Biochemist: The target is the CARD domain-containing protein from Patella caerulea, possibly just one domain of it.

Target sequence: MAEPLNPGNLLKHVVILTKHSGCLRTTLADQIESVARNLHERFVVKDYQLEDILEKAKSKPEDGVSHLIDIMKRSQEHFDEFIQCLNDMGYTGLVEKLTGMYMY

Starting minibinder sequence: SEEEIEKIIEEYTEKAYESFKREVKKIFKKAGLDDKEKEEEFVQVFNKNFVKNVKELDTEEEIKSFIKGSILVYIDKVKEYVKSQ

Modelled complex:
Amino acid sequence: MAEPLNPGNLLKHVVILTKHSGCLRTTLADQIESVARNLHERFVVKDYQLEDILEKAKSKPEDGVSHLIDIMKRSQEHFDEFIQCLNDMGYTGLVEKLTGMYMY
Amino acid sequence: SEEEIEKIIEEYTEKAYESFKREVKKIFKKAGLDDKEKEEEFVQVFNKNFVKNVKELDTEEEIKSFIKGSILVYIDKVKEYVKSQ
Repeated sequence: MAEPLNPGNLLKHVVILTKHSGCLRTTLADQIESVARNLHERFVVKDYQLEDILEKAKSKPEDGVSHLIDIMKRSQEHFDEFIQCLNDMGYTGLVEKLTGMYMY
Repeated sequence: SEEEIEKIIEEYTEKAYESFKREVKKIFKKAGLDDKEKEEEFVQVFNKNFVKNVKELDTEEEIKSFIKGSILVYIDKVKEYVKSQ
């Protein structure tokens, strides 16, 4: 198994999501349903994950965002598409924070 | 303070290392694998990656959250490995 021997890249998305969880929660809360449905259309989140996000968001939208963040932490293979989706939806300032922080 | 967060990083890095090591041993034992060299390889790769990335965190809450997320990422890799054996 060669992939575990490339240590620099496997946890970068987890660090990024951890550092920016507050910003993600506040920025995406008002549009969490639209964000989650867009990610579902791109196959970034599965049917049951979409349902869980929307259920948590019913009582408190930021909790829906928190659940989305947890999903993305374990979905390294989908992190780039998550970023692309946010950018396509116009969250360009947020995307710059997420990708610019990663360069250092 | 910077000194406080550096001390917290050191303490939690050791805790994360020991926690992951215990999980790897448990997974190998459950799968019937007796390969101490590979167990140690997973542990060392995890630790190196963890140490490199945890330095970018600024609060104890971030460090705790990162520990949980990073262990789960590597546990998934260990499980895929043992399944392929």

Structural biologist: All the structures and binding effects we discuss are computed predictions, not measurements.

Biochemist: What does E62A do?

Structural biologist: The binder's Glu62, in helix 3, rests against the target's Thr18. With alanine, predicted affinity increases, and this variant becomes the working design. Ala62 only grazes Thr18, and the binder's Glu56 loses a backbone hydrogen bond to the target's Lys19. Those losses don't explain the gain, though alanine's preference for helices may contribute.

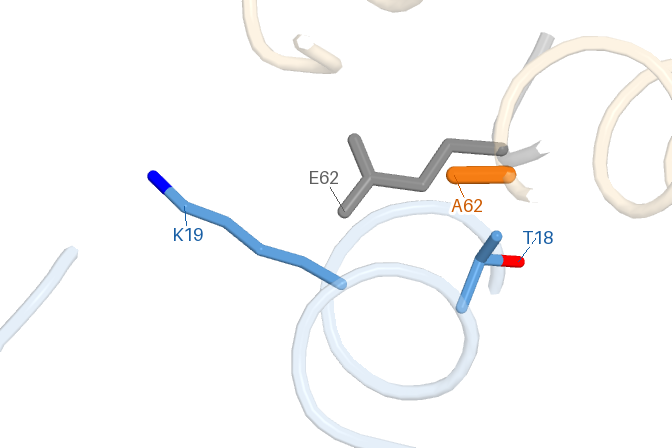
E62A near Thr18 and Lys19, with the old side chain in gray, the new one in orange and target residues in blue. Here and below, any dashes link polar atoms that lie close in one sampled model; the description keeps to bonds found in a majority of the models.

Biochemist: And D76N, further along that helix?

Structural biologist: The binder's Asp76 forms a salt bridge with the target's Arg74. Predicted binding is far weaker with asparagine, so the aspartate stays. The variant has no reliable docked position. Asparagine is about the same size but neutral, which suggests that the negative charge is what counts.

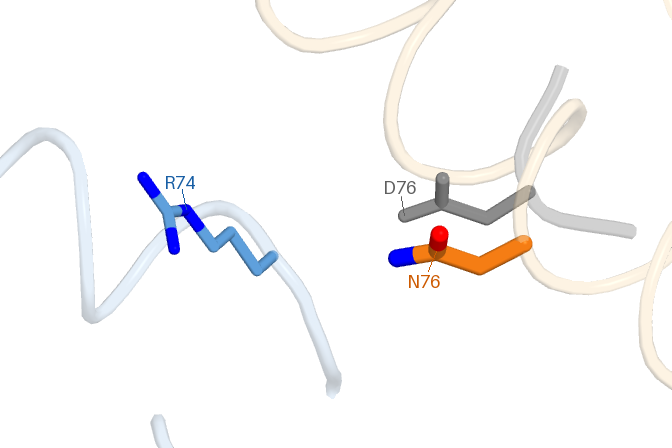
D76N beside the target's Arg74.

Biochemist: What about N49E?

Structural biologist: Asn49, in the binder's helix 2, lies against Leu11 in a target loop. The replacement is computed to be favorable and joins E62A in the working design. Glu49 also lies against Leu11, so the contacts offer no clear reason. A longer, charged side chain could be better placed to reach the loop's backbone NH groups, but that is conjecture here.

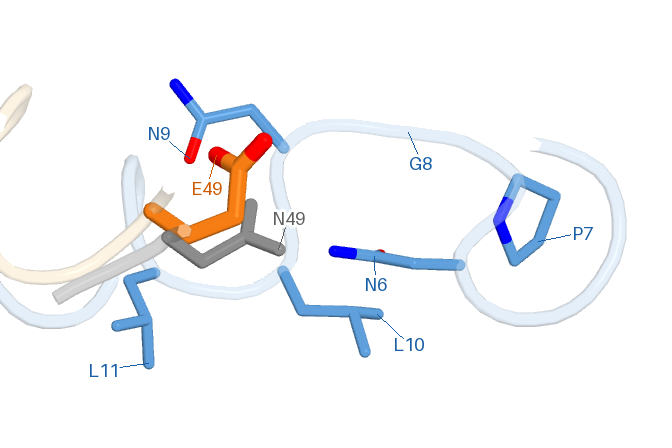
N49E with the target loop from Asn6 to Leu11.

Biochemist: How does E56Q fare?

Structural biologist: The binder's Glu56, at the end of helix 2, touches the target's Val15. Predicted binding is essentially unchanged, and the working design keeps glutamate. Glutamine makes the same contact, probably through the carbon stem the two share, so the charge seems to matter little.

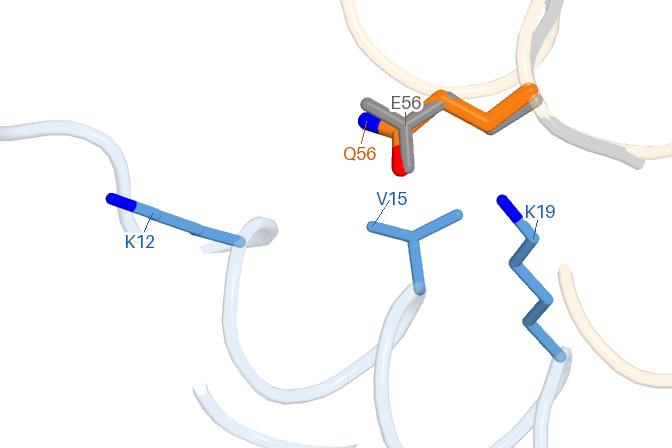
E56Q with the target's Lys12, Val15 and Lys19.

Biochemist: Suppose we return to position 49 with E49H.

Structural biologist: Glu49 sits on the target's Leu11. The histidine variant ranks worse and is set aside. His49 contacts the target's Gly8 and Asn9 instead, while the binder's Val73 picks up Leu10. These new contacts apparently don't make up for leaving Leu11, and a stiff ring may fit this loop less well than a flexible carboxylate.

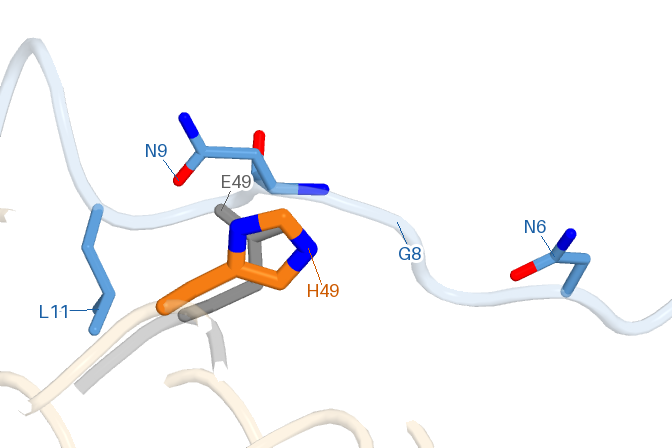
E49H near the target's Asn6, Gly8, Asn9 and Leu11.

Biochemist: What happens with K77D?

Structural biologist: Lys77, in the binder's helix 3, leans on the target's Leu10. Predicted affinity decreases sharply, so lysine is retained. No dependable binding arrangement emerges for the variant. Lysine's long hydrocarbon stem can cover a leucine, whereas aspartate is short and would bring charge close to that greasy surface. It might also strain the helix by adding a negative charge next to the binder's Asp76.

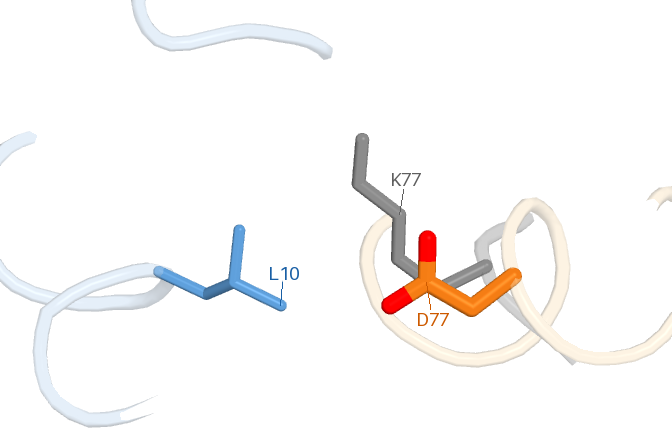
K77D beside the target's Leu10.

Biochemist: And F66H, which exchanges one ring for another?

Structural biologist: The binder's Phe66, in helix 3, nestles against the target's Leu11, Val14 and Val15. Predicted binding is greatly reduced, and Phe66 stays. Histidine still reaches the valines but loses Leu11. Its ring is smaller and more polar, so it probably covers this hydrophobic patch poorly.

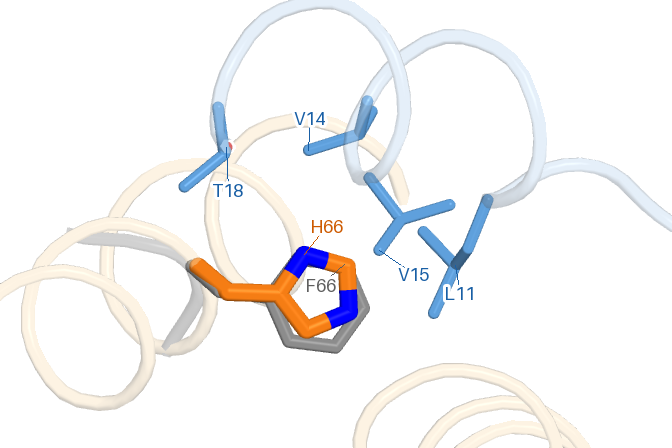
F66H with the target's Leu11, Val14, Val15 and Thr18.

Biochemist: What does N53S bring?

Structural biologist: Asn53, in the binder's helix 2, contacts the target's Leu11 and Val15. With serine, predicted binding is weaker, and the working design is left alone. Ser53 hardly reaches either residue, and the binder's Leu57 loses its contacts with Val15 and Thr18. The shorter side chain seems to leave a gap that loosens the neighboring packing too.

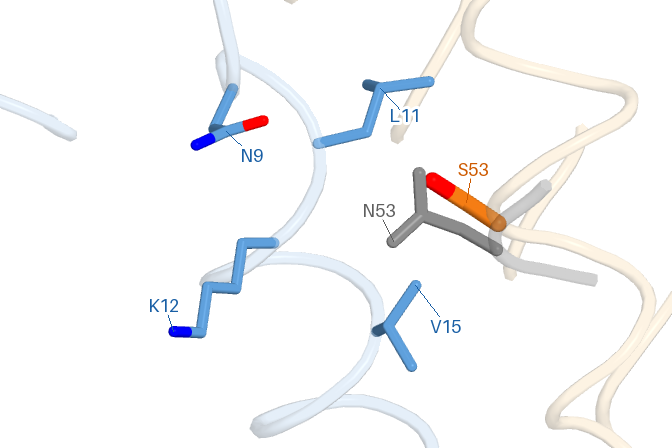
N53S near the target's Asn9, Leu11, Lys12 and Val15.

Biochemist: What about that neighbor, with L57F?

Structural biologist: Leu57 lies in the binder's loop between helices 2 and 3, touching the target's Val15, Thr18 and Lys19. The replacement is computed to be unfavorable and isn't kept. Phenylalanine touches the same residues, but the binder's Asn53 comes away from Leu11. The bulkier ring may nudge the surfaces apart without finding anything new to hold.

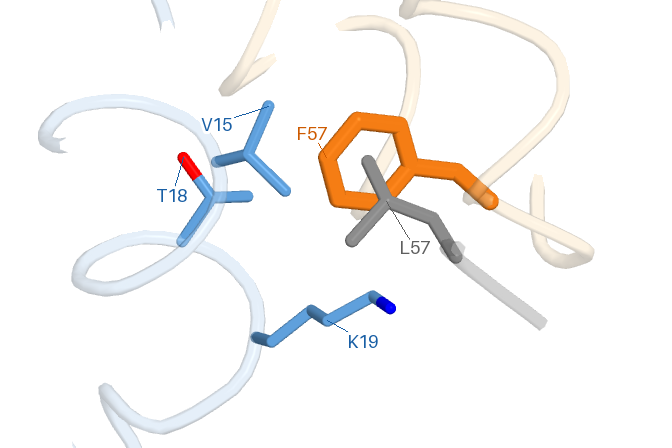
L57F with the target's Val15, Thr18 and Lys19.

Biochemist: How does the opposite exchange, F66L, turn out?

Structural biologist: Here the starting point is Phe66 on the target's Leu11, Val14 and Val15. The variant ranks far worse, so phenylalanine remains. Leu66 holds only Val14. Elsewhere, the binder's Asn53 loses Leu11 and its Leu57 loses Val15 and Thr18, although its Val73 gains Leu10. Being hydrophobic is apparently not enough: the patch seems to need the ring's breadth.

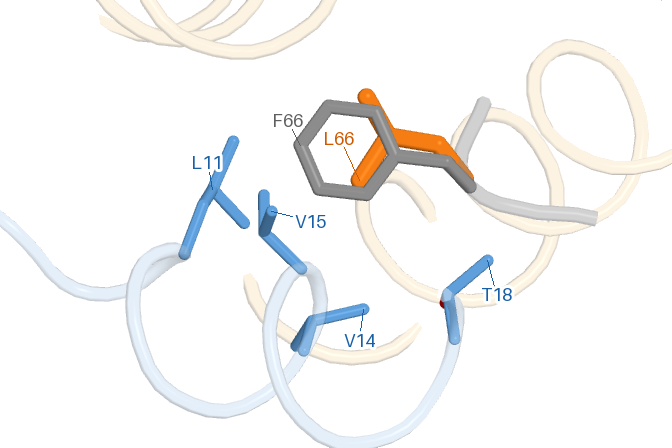
F66L with the target's Leu11, Val14, Val15 and Thr18.

Biochemist: And F66R?

Structural biologist: It replaces the same ring over the target's leucine and valines. Predicted affinity decreases steeply, and the working design again keeps Phe66. The variant's placement is too uncertain for me to describe contacts. Arginine has length, but it would bury a charge among nonpolar side chains, which is likely to be costly.

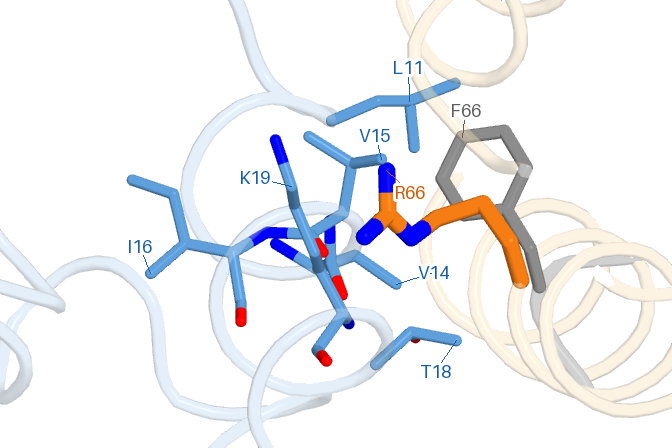
F66R laid onto the earlier design's pose, near the target's Leu11, Val14, Val15 and Thr18.

Biochemist: What comes of V73Y?

Structural biologist: Val73, in the binder's helix 3, sits against the target's Leu11. Predicted binding is reduced, so valine stays. Tyrosine keeps Leu11 and extends to the target's His13 and Arg74, and the binder's Glu49 gains a hydrogen bond to the Leu10 backbone. However, the binder's Lys77 loses Leu10. The large ring may disturb a snug fit, a reminder that added contacts need not help.

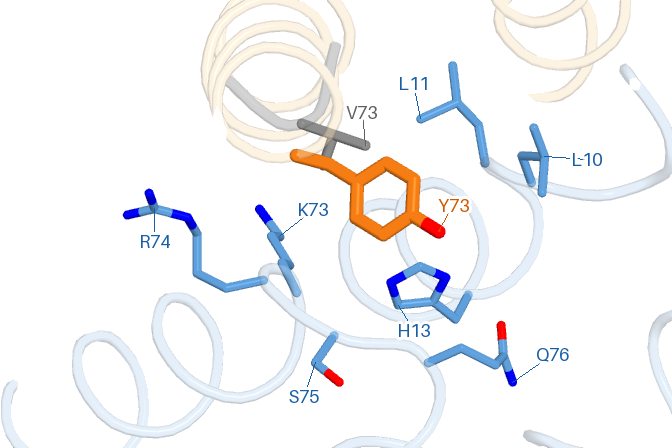
V73Y among the target's Leu10, Leu11, His13 and Arg74.

Biochemist: What does D76N do now that the working design carries Glu49?

Structural biologist: The binder's Asp76 still pairs with the target's Arg74. Once more predicted binding is much weaker, and the replacement is dropped. This time Asn76 makes no consistent contact with the target. Seeing the penalty in both backgrounds strengthens the inference that the salt bridge anchors this part of helix 3.

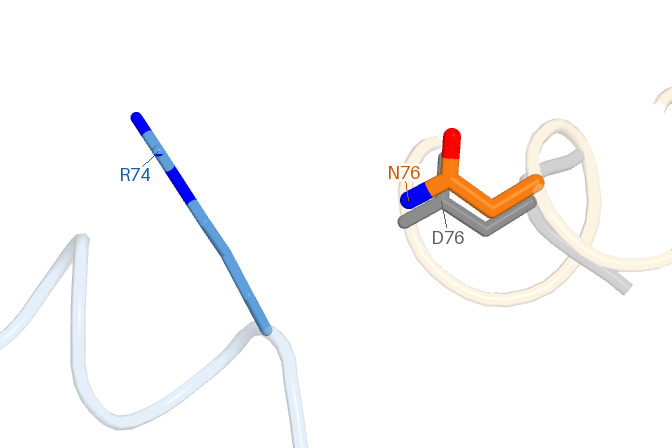
D76N with the target's Arg74.

Biochemist: And F42M?

Structural biologist: Phe42, in the binder's helix 2, touches Leu5 near the target's N terminus. The variant ranks worse, and phenylalanine is kept. Met42 has no lasting contact with the target. Losing Leu5 could be the cause, but a flexible methionine might also support the binder's own fold less well than the ring does.

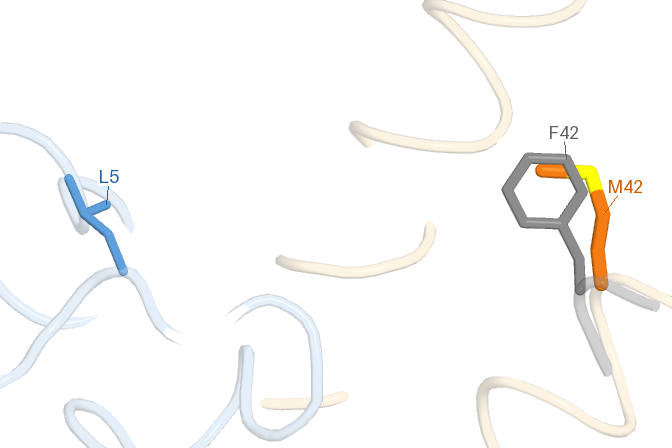
F42M beside the target's Leu5.

Biochemist: What is the effect of E56L?

Structural biologist: The binder's Glu56 rests on the target's Val15. Predicted affinity is about the same, so the working design doesn't change. Leucine keeps Val15, adds the target's Met101 and makes a backbone hydrogen bond to Lys19, all without clear benefit. Taken with the glutamine variant, this suggests a tolerant position at the rim of the interface.

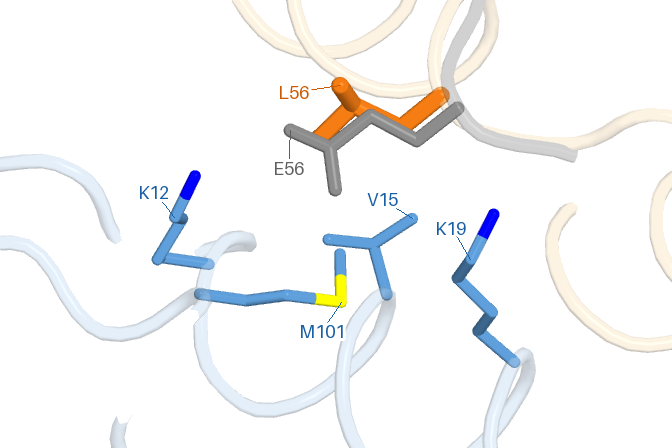
E56L with the target's Lys12, Val15, Lys19 and Met101.

Biochemist: How about N53L?

Structural biologist: The binder's Asn53 holds a polar amide against the target's Leu11 and Val15. With leucine, predicted binding is much stronger, and this becomes the working design. Leu53 keeps those partners and adds the target's Lys12. The binder's Glu49 now contacts Asn9 and hydrogen-bonds to the backbone of Asn9 and Leu10, while its Phe42 lets go of Leu5. Leucine probably fills the nonpolar site that serine underfills, without burying an amide, and may settle Glu49 against the loop.

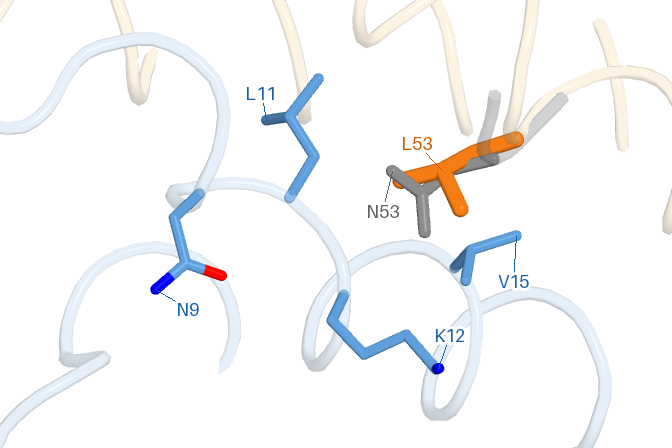
N53L near the target's Asn9, Leu11, Lys12 and Val15.

Biochemist: With Leu53 in place, what does F66L do?

Structural biologist: Phe66 still spans the target's Leu11, Val14 and Val15. The replacement is computed to be strongly unfavorable and is not adopted. Leu66 touches the valines but misses Leu11. The binder's Leu57 again loses Val15 and Thr18, although its Phe42 regains Leu5. The extra hydrophobic bulk at position 53 apparently cannot stand in for the ring.

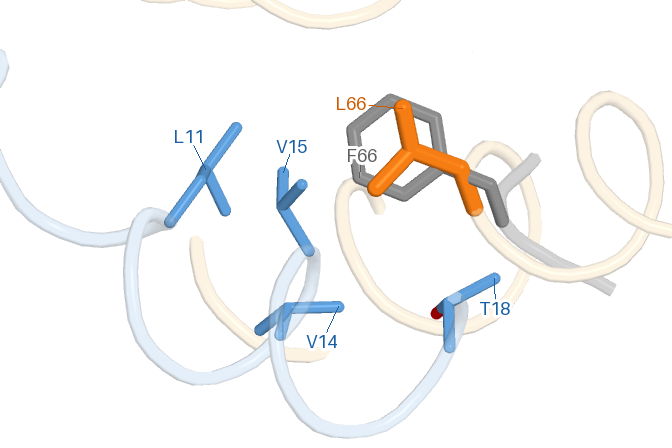
F66L in the Leu53 design, with the target's Leu11, Val14, Val15 and Thr18.

Biochemist: Which design comes out best overall?

Structural biologist: The one carrying E62A, N49E and N53L. It ranks far better than the start, and its interface is predicted with confidence.

Final sequence: SEEEIEKIIEEYTEKAYESFKREVKKIFKKAGLDDKEKEEEFVQVFNKEFVKLVKELDTEEAIKSFIKGSILVYIDKVKEYVKSQ

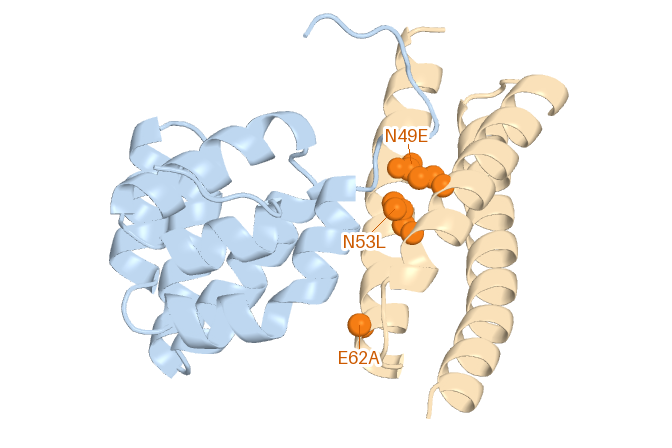
The final complex, with the target in pale blue, the binder in pale orange and the side chains changed by E62A, N49E and N53L as orange spheres.

Biochemist: So what does this target want from a binder?

Structural biologist: The predictions favor close nonpolar packing over the target's Leu10, Leu11, Val14 and Val15. On the binder, that means phenylalanine at 66, leucines at 53 and 57, a compact valine at 73 and lysine's long stem at 77. The binder's Ser70 and Tyr74 also contact this patch, its Ser65 hydrogen-bonds to the target's Lys73, and its Leu72 lies against Arg74, though none of these is varied.

They also favor carboxylates on the binder's flanks: Asp76 for the target's Arg74, and Glu49, which in the final model hydrogen-bonds to the backbone of Asn9, Leu10 and Leu11. Alanine is preferred to glutamate at 62 and phenylalanine to methionine at 42, while 56 accepts glutamate, glutamine or leucine. The changes predicted to cost most are neutralizing Asp76, putting aspartate at 77, and giving up Phe66 for a smaller, polar or charged side chain. Serine at 53, histidine at 49 and bulky rings at 57 or 73 are also disfavored.